Student: The target is 3-oxoacyl-[acyl-carrier-protein] reductase from leotiomyceta.

Target sequence: MAQKPQTLDGKLAIVSGSSKGIGAAIAIELASRGALVVTNYPYAHLQQEAESTLGKIRATGGNHVGECFAIESDLSTLEGPKHLVAEAVKRTNGRKVDILVNNAGIAIMSPLKDITVEQWDAQVNLNGRGTLLLTQAVLPHLAKPSRIVNLSSSGARQPYPGASIYNGTKSSMLTSFTPPSELGREYQCTVNAICPGATSTDAFNSLVGATRDSLEPMLAMTPAASRLGETEEMAYAAAFFCEERGRWMTGVCLAVNGGTLMA

Starting minibinder: SNHMTINDARDAGLELLFSFAARLKAAGDDKDEEARLDASDKETVVAMLTSFLAQGVLDKEQYEVFKKSLLGAIQAVIDEKNA

Modelled complex:
């Protein structure tokens, strides 16, 4: 029943790729803390999930949940990132953007010899170019101070077979397309990254029968709680970076993966 | 440190499995593509785990358990599609 502390009261947040999964959980968490949240989904067939997420946002009881809305825009296109920002600004009557969460992304795993140009385009156009273009589109609208939170992956730290395009595009998010020193100096904007571990999503929870049985010995060997993370645990970490007291954290890459042996 | 751990190896394996399942579904009834994906992704699992072993992310026992688990899961996804 009790409302969460409204530490983001009146802040405008754009969360890319937020109709489901980690992006939706982040949108819900920011809204619960008082943000006006603009969610995003790329295709019409995801509209029902986007509306379901808006329902969960309204149920949080945050101060601005009735003002939250979803925008259909495919961020893998040249036009999609600008459209998302233009529409968000238009529908909020010219408000500045306090928080950008770059969450939209896909992973396509393939052996090097099987990588196709189509797989390259799909991942680079969304994870790489889409993130760059969305960040650029937000720049003229950034509030001072502002926050950028990037969703990265564990594979961005060390390459391994099968994930070369994906790791490259997620590495670029950690270091290049949202440069902390430039954004801090020019825009009073902090830039941080979350590196989620495997997270309990609808895809994982749909594993049953022989597939799940085959995985159990591997899962039992991992040290943390022998469980996946919950999307809300990733959302907590994202919101942590967005609060006013987070103003001294920039350039941080935070692993949120249930504990690991440090190398 | 930014070095990979056993949890990162688990996460990489799960991501490959989910990608395999999605690509297998997209192949529909194309049995030649199904056979190609089966062979190619199992080969990728072995290559990925061999790299983790060489980098010290997994020890030999962990490598063998991960290999059996992931190859078995790929086969189970194929078997489920064809049931």
């Amino acid at each position: 029943m009790a409302q969460k502390p409204q530490t983001l009261d009146g802040k405008l947040a754009i969360v890319s790729g937020s109709s489901k999964g980690i992006g939706a959980a982040i949108a819900i968490e920011l809204a619960s803390r008082g943000a006006l949240v603009v969610t995003n989904y790329p295709y019409a067939h995801l509209q029902q999930e986007a509306e379901s997420t808006l329902g969960k946002i309204r149920a949080t009881g945050g101060n601005h949940v009735g003002e939250c809305f979803a925008i259909e825009s495919d961020l893998s296109t040249l036009e999609g990132p600008k459209h998302l920002v233009a529409e968000a600004v238009k529908r909020t009557n010219g408000r500045k953007v306090d928080i950008l969460v770059n969450n939209a992304g896909i992973a396509i795993m393939s052996p090097l010899k099987d990588i196709t140009v189509e797989q390259w385009d799909a991942q680079v156009n969304l994870n790489g170019r889409g993130t760059l273009l969305l960040t650029q589109a937000v720049l003229p609208h950034l509030a001072k101070p502002s926050r950028i939170v990037n969703l990265s992956s564990s594979g961005a730290r060390q390459p391994y077979p099968g994930a070369s395009i994906y790791n490259g595009t997620k590495s670029s998010m950690l270091t290049s397309f949202t440069p902390p020193s430039e954004l801090g100096r020019e825009y009073q904007c902090t830039v941080n990254a979350i590196c989620p571990g495997a997270t309990s999503t609808d895809a994982f929870n749909s594993l049953v029968g022989a597939t799940r049985d085959s995985l159990e010995p591997m899962l039992a060997m991992t040290p943390a709680a022998s469980r996946l993370g919950e999307t809300e645990e990733m959302a907590y970490a994202a919101a942590f970076f967005c609060e006013e007291r987070g103003r001294w954290m920039t350039g941080v890459c935070l692993a949120v993966n249930g504990g690991t042996l440090m190398a | 440190s930014n070095h990979m751990t056993i949890n990162d190896a688990r996460d990489a394996g799960l991501e490959l499995l989910f990608s395999f399942a999605a690509r297998l579904k997209a192949a529909g009834d194309d049995k030649d593509e199904e056979a190609r994906l089966d062979a190619s992704d199992k080969e990728t699992v072995v290559a990925m785990l061999t790299s983790f072993l060489a980098q010290g992310v997994l020890d030999k026992e962990q490598y063998e358990v991960f290999k059996k688990s992931l190859l078995g899961a790929i086969q189970a996804v194929i078997d489920e599609k064809n049931a």

All structures and binding effects here are computational predictions, not laboratory measurements. What does R23E+A26E do?

Tutor: Predicted binding is essentially unchanged, so the starting sequence remains the working design. On the binder's first helix, Arg23 only grazes target Ile108, Met109, Ser110 and Gln119, and glutamate is similarly peripheral. Position 26 makes no lasting contact either way, which probably explains why the added negative charge is tolerated.

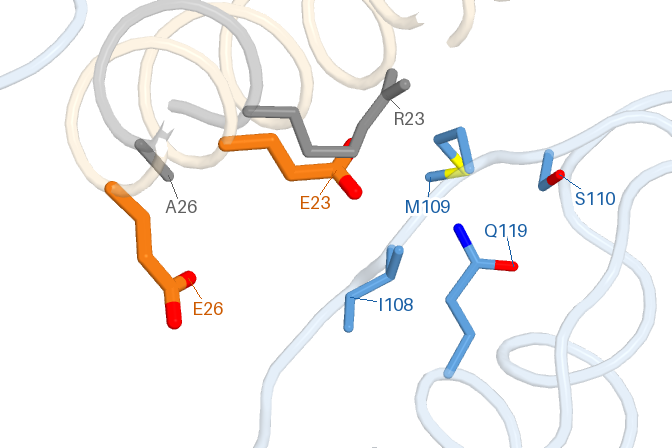
R23E+A26E near target Ile108, Met109, Ser110 and Gln119, with old side chains gray, new ones orange and target residues blue. In every panel, a dashed line is a polar contact in that particular model; the description keeps to bonds found in a majority of the models.

Student: What about F18L+T44S?

Tutor: It is a comparable predicted binder and is not adopted. Binder Leu18 keeps phenylalanine's contacts with target Phe204 and Leu207 but loses Ala203. On the second helix, Ser44 only brushes target Pro111, where threonine nestles. Neither the ring nor the methyl group seems essential.

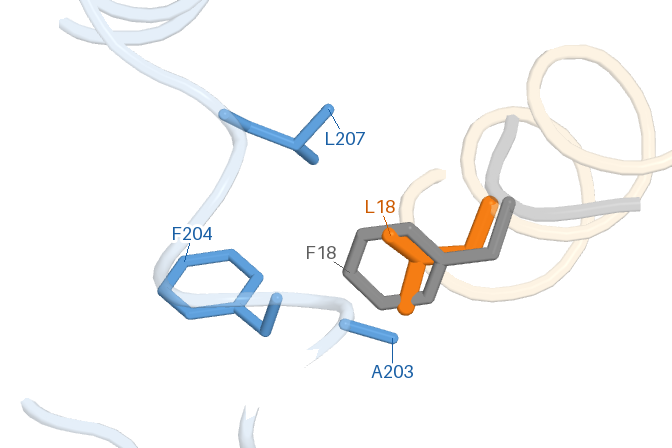
F18L beside target Ala203, Phe204 and Leu207.

Student: And R23Y+S69L?

Tutor: This candidate is predicted to diminish binding sharply, and no reliable bound structure emerges. Ser69, on the binder's third helix, hydrogen-bonds to the backbone of target Ser214 and Met218. Leucine lacks the hydroxyl and needs more room, a plausible cause, though Tyr23 could contribute.

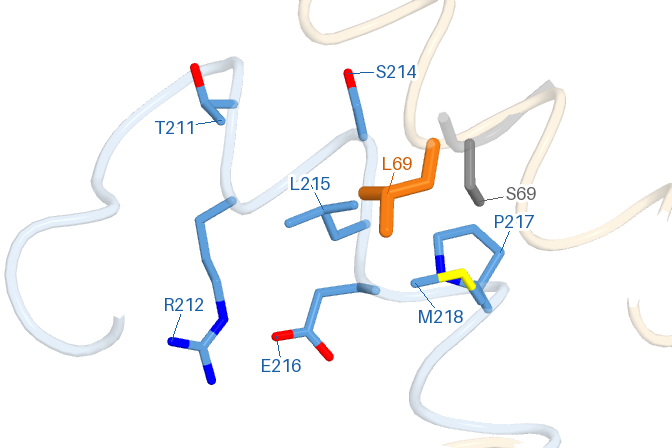
S69L, overlaid on the working design's pose, near target Ser214, Leu215 and Met218.

Student: How does L17M+A76Y fare?

Tutor: It is a far poorer predicted binder, with an uncertain placement. In the working design, binder Leu17 rests against target Leu215, and binder Ala76 against Ala210 and Thr211. Tyrosine may be too bulky for that close approach, but methionine's effect cannot be separated out.

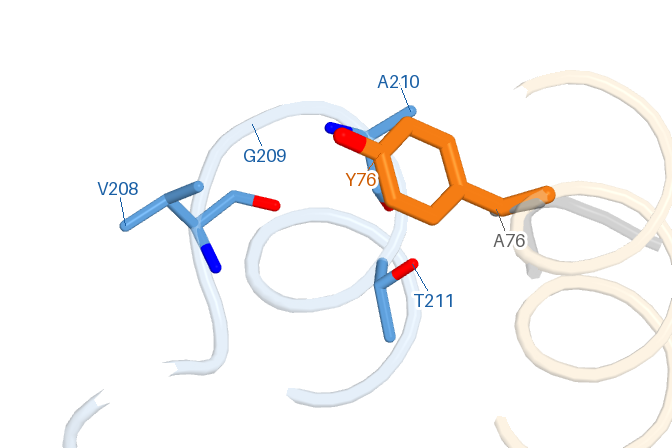
A76Y, overlaid on the working design's pose, near target Ala210 and Thr211.

Student: What happens with F18Y+L70M?

Tutor: The predicted complex is about as stable as before, and the working design stays. Binder Tyr18 still meets target Ala203, Phe204 and Leu207, while binder Met70 takes over leucine's contact with target Met218. Both substitutions preserve a similar nonpolar surface.

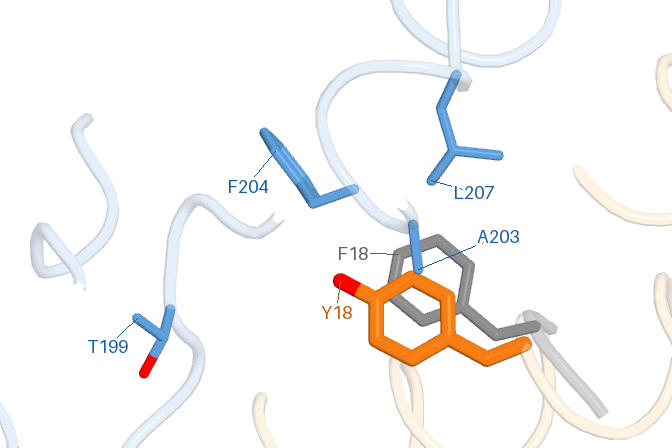
F18Y beside target Ala203, Phe204 and Leu207.

Student: And L16E+R23A?

Tutor: The pair is predicted to destabilize the complex severely, leaving no trustworthy pose. Binder Leu16 lies against target Met109, and putting a charge on that greasy contact is probably costly. Removing the peripheral Arg23 seems a less likely cause, though the two are not separated.

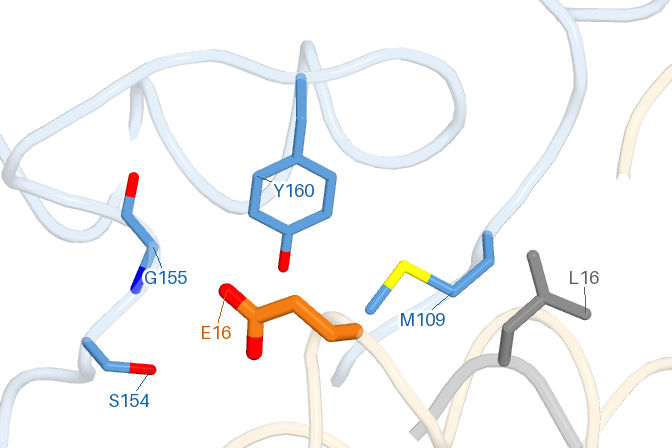
L16E, overlaid on the working design's pose, near target Met109 and Tyr160.

Student: What does D11Y+F52M do?

Tutor: It is predicted to diminish binding. Binder Asp11 sits against target Gly197 and Ala198, hydrogen-bonding to the latter's backbone. Tyrosine still touches Ala198 but bonds to target Tyr166 instead. Binder Met52 loses phenylalanine's contact with target Tyr160 and merely skims Pro159. Either loss could matter.

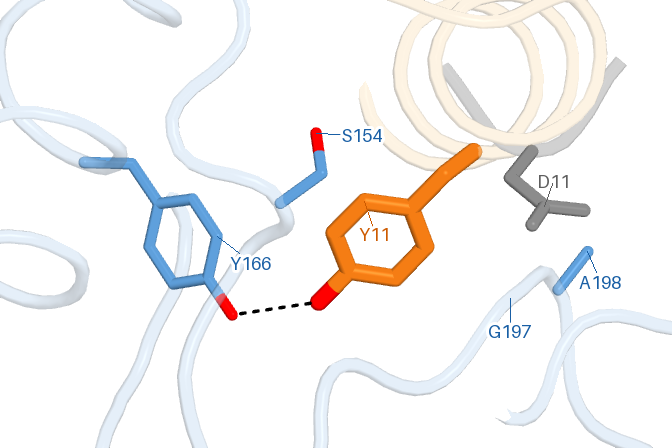
D11Y among target Tyr166, Gly197 and Ala198.

Student: How about R10H+R23M?

Tutor: This is a poorer predicted binder, and its pose is unreliable. Binder Arg10 lies along target Leu219 and Thr222 and hydrogen-bonds to the threonine. The shorter histidine may not reach as well, although Met23 may share responsibility.

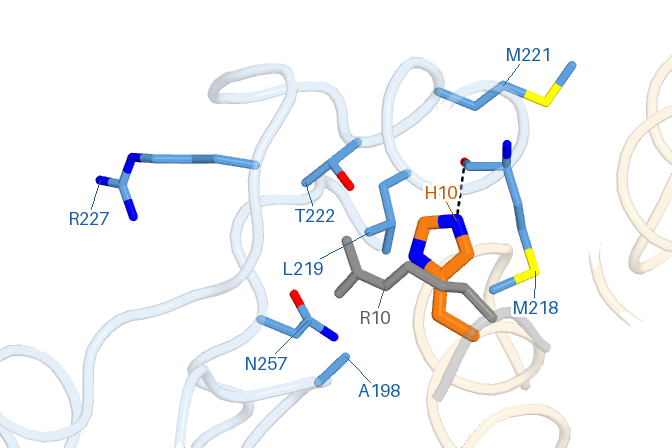
R10H near target Leu219 and Thr222.

Student: And I6W+F66W?

Tutor: Together they are predicted to destabilize the complex, with no dependable binding arrangement. Binder Ile6 contacts target Met221 and Thr222, and binder Phe66 contacts Met218. Two large tryptophan rings might crowd this stretch of the target.

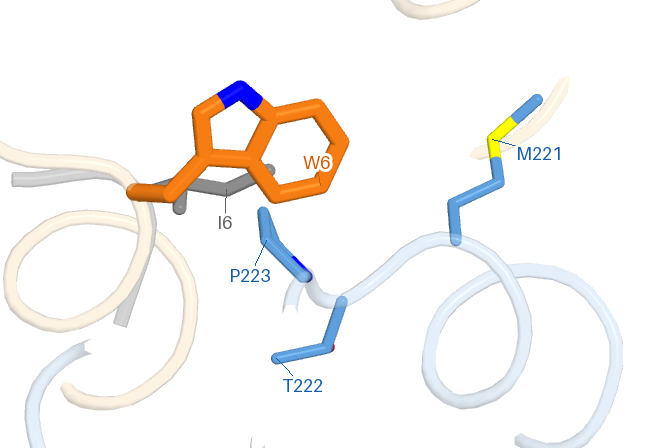
I6W near target Met221, Thr222 and Pro223.

Student: What about E15D+F18E?

Tutor: This candidate is predicted to boost binding and becomes the working design. Binder Asp15 retains glutamate's contact with target Met109, while Glu18 touches only Phe204, giving up Ala203 and Leu207. Nearby, binder Leu17 gains target Val208, and binder Ala21 and Ala22 gain Leu207, although Arg10 loses some packing. Perhaps the helix settles closer here, but neither substitution alone can be credited.

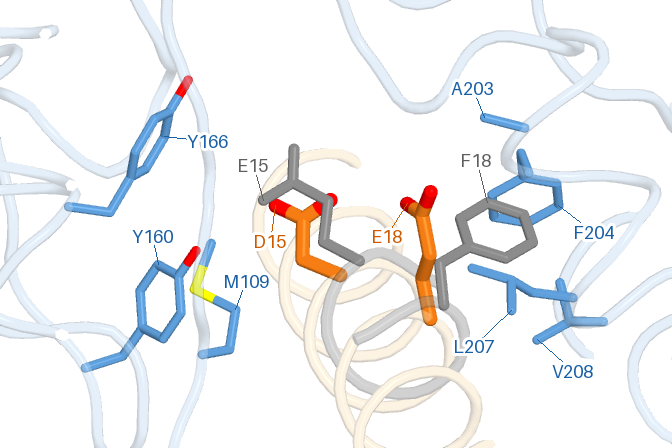
E15D+F18E near target Met109, Phe204 and Leu207.

Student: How does L70G+A73H fare?

Tutor: It is predicted to diminish binding greatly, and no convincing pose is found. Binder Leu70 contacts target Met218, and binder Ala73 fits against Thr211 and Leu215. Glycine removes a nonpolar side chain and tends to weaken helices, while histidine may overfill alanine's space.

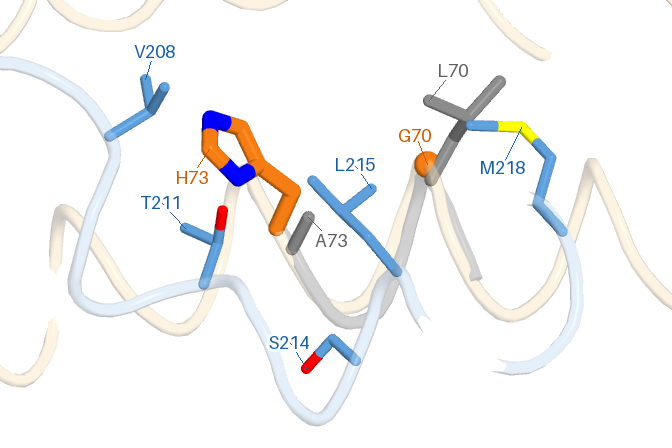
L70G+A73H, overlaid on the working design's pose, near target Thr211, Leu215 and Met218.

Student: And N7V+E80S?

Tutor: The result is a better predicted binder, so both substitutions carry forward. Binder Asn7 hydrogen-bonds to the backbone of target Asn257 and Gly259, whereas valine simply rests on Gly259. Binder Ser80 has less contact with target Ala210 than glutamate does. Elsewhere, a possible repulsion between binder Asp41 and target Asp114 disappears, but so does binder Glu43's salt bridge to target Lys113, which binder Arg36 now approaches. These mixed changes do not clearly explain the gain.

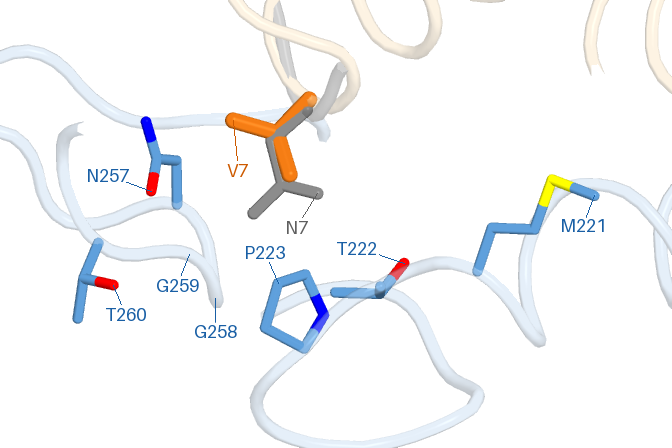
N7V near target Asn257, Gly259 and Thr260.

Student: What does D59N+V77L do?

Tutor: It is predicted to destabilize the complex substantially. Binder position 59, in a loop, makes no lasting target contact in either form. Binder Leu77 presses on target Leu207 and Thr211, which valine only grazes, but binder Leu17 loses Val208 and Thr211, and binder Ile6 loses Met221. The larger residue may displace its neighbor, though the contacts hardly explain so large a drop.

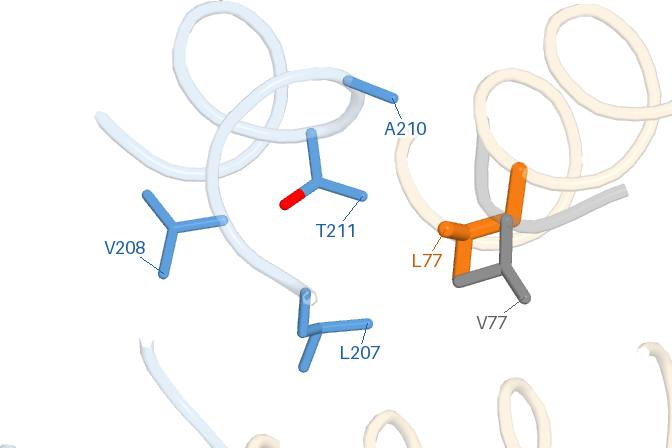
V77L near target Leu207, Val208 and Thr211.

Student: How about L14I+K60Q?

Tutor: This pair is predicted to stabilize the complex and joins the working design. Binder Ile14 keeps leucine's contacts with target Ala198, Phe204 and Met218 but loses Leu215. Position 60 stays off the interface. Binder Gly72 gains a backbone hydrogen bond to target Ser214, while binder Ala22 and Phe52 lose packing. Isoleucine's branching may suit this hydrophobic patch, but its contribution is not isolated.

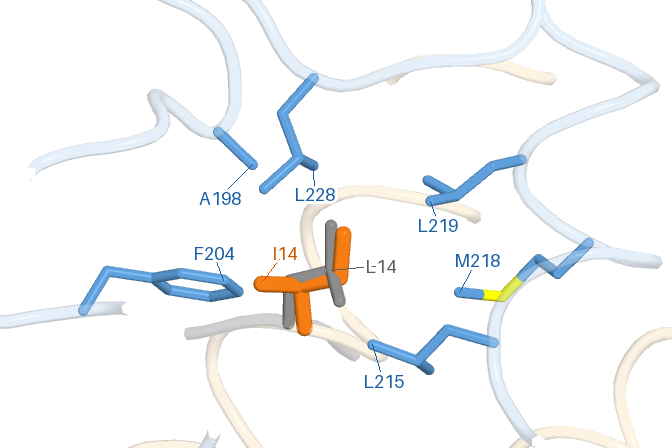
L14I among target Ala198, Phe204, Leu215 and Met218.

Student: And D41F+F66L?

Tutor: That is a much poorer predicted binder. Binder Asp41 now hydrogen-bonds to target Tyr160; phenylalanine cannot, and only brushes Met109. Binder Leu66 keeps target Met218 but loses phenylalanine's contact with Met221. Binder Arg10 and Leu17 also lose packing, and new contacts with target Met109, Lys113 and Asp114 apparently fail to compensate.

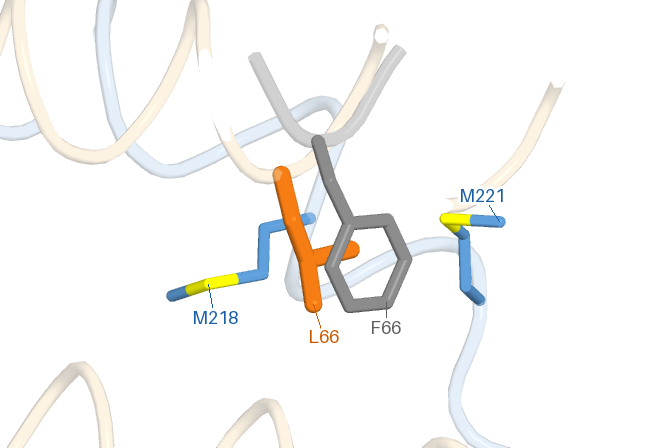
F66L beside target Met218 and Met221.

Student: Which design comes out best overall?

Tutor: The working design carrying N7V+L14I+E15D+F18E+K60Q+E80S. It is a far better predicted binder than the start, with a confidently modelled interface.

Final sequence: SNHMTIVDARDAGIDLLESFAARLKAAGDDKDEEARLDASDKETVVAMLTSFLAQGVLDQEQYEVFKKSLLGAIQAVIDSKNA

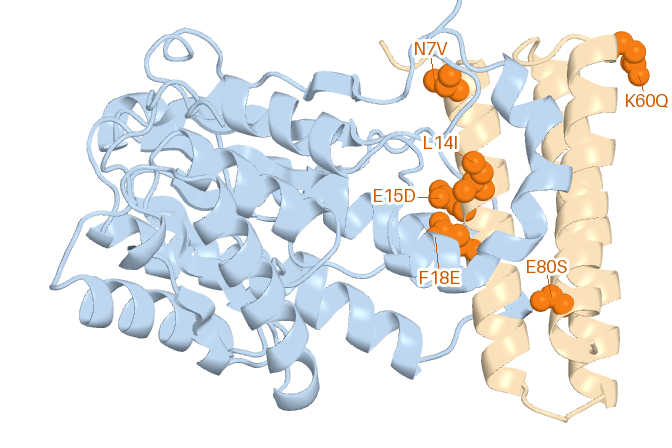
The final complex, with the target pale blue, the binder pale orange and side chains differing from the start as orange spheres.

Student: What does this target want from a binder?

Tutor: The predictions favor nonpolar side chains along the target's surface from Phe204 to Met221, supplied by binder Ile6, Ile14, Leu17, Phe66 and leucine or methionine at 70. Small residues appear to suit the close approaches: binder Ser69, with its hydrogen bonds to the target backbone, plus Ala73 and Ala76. Binder Leu16 covers target Pro159 and Tyr160 in the final model.

Polar partners complete that model. Binder Arg10 bonds to target Thr222 and the Asn257 backbone, binder Asp11 to the Ala198 backbone, and binder Asp41 and Arg23 to Tyr160. Binder Asp15 forms a salt bridge with target Arg157. Position 18 accepts varied side chains, including glutamate in the best design.

The predictions disfavor added bulk at binder positions 6, 69, 73, 76 and 77, charge at 16, glycine at 70, replacing Phe66, and giving up the hydrogen bonds of Arg10, Asp11 or Asp41. Because every substitution comes paired with another, these individual preferences remain inferences.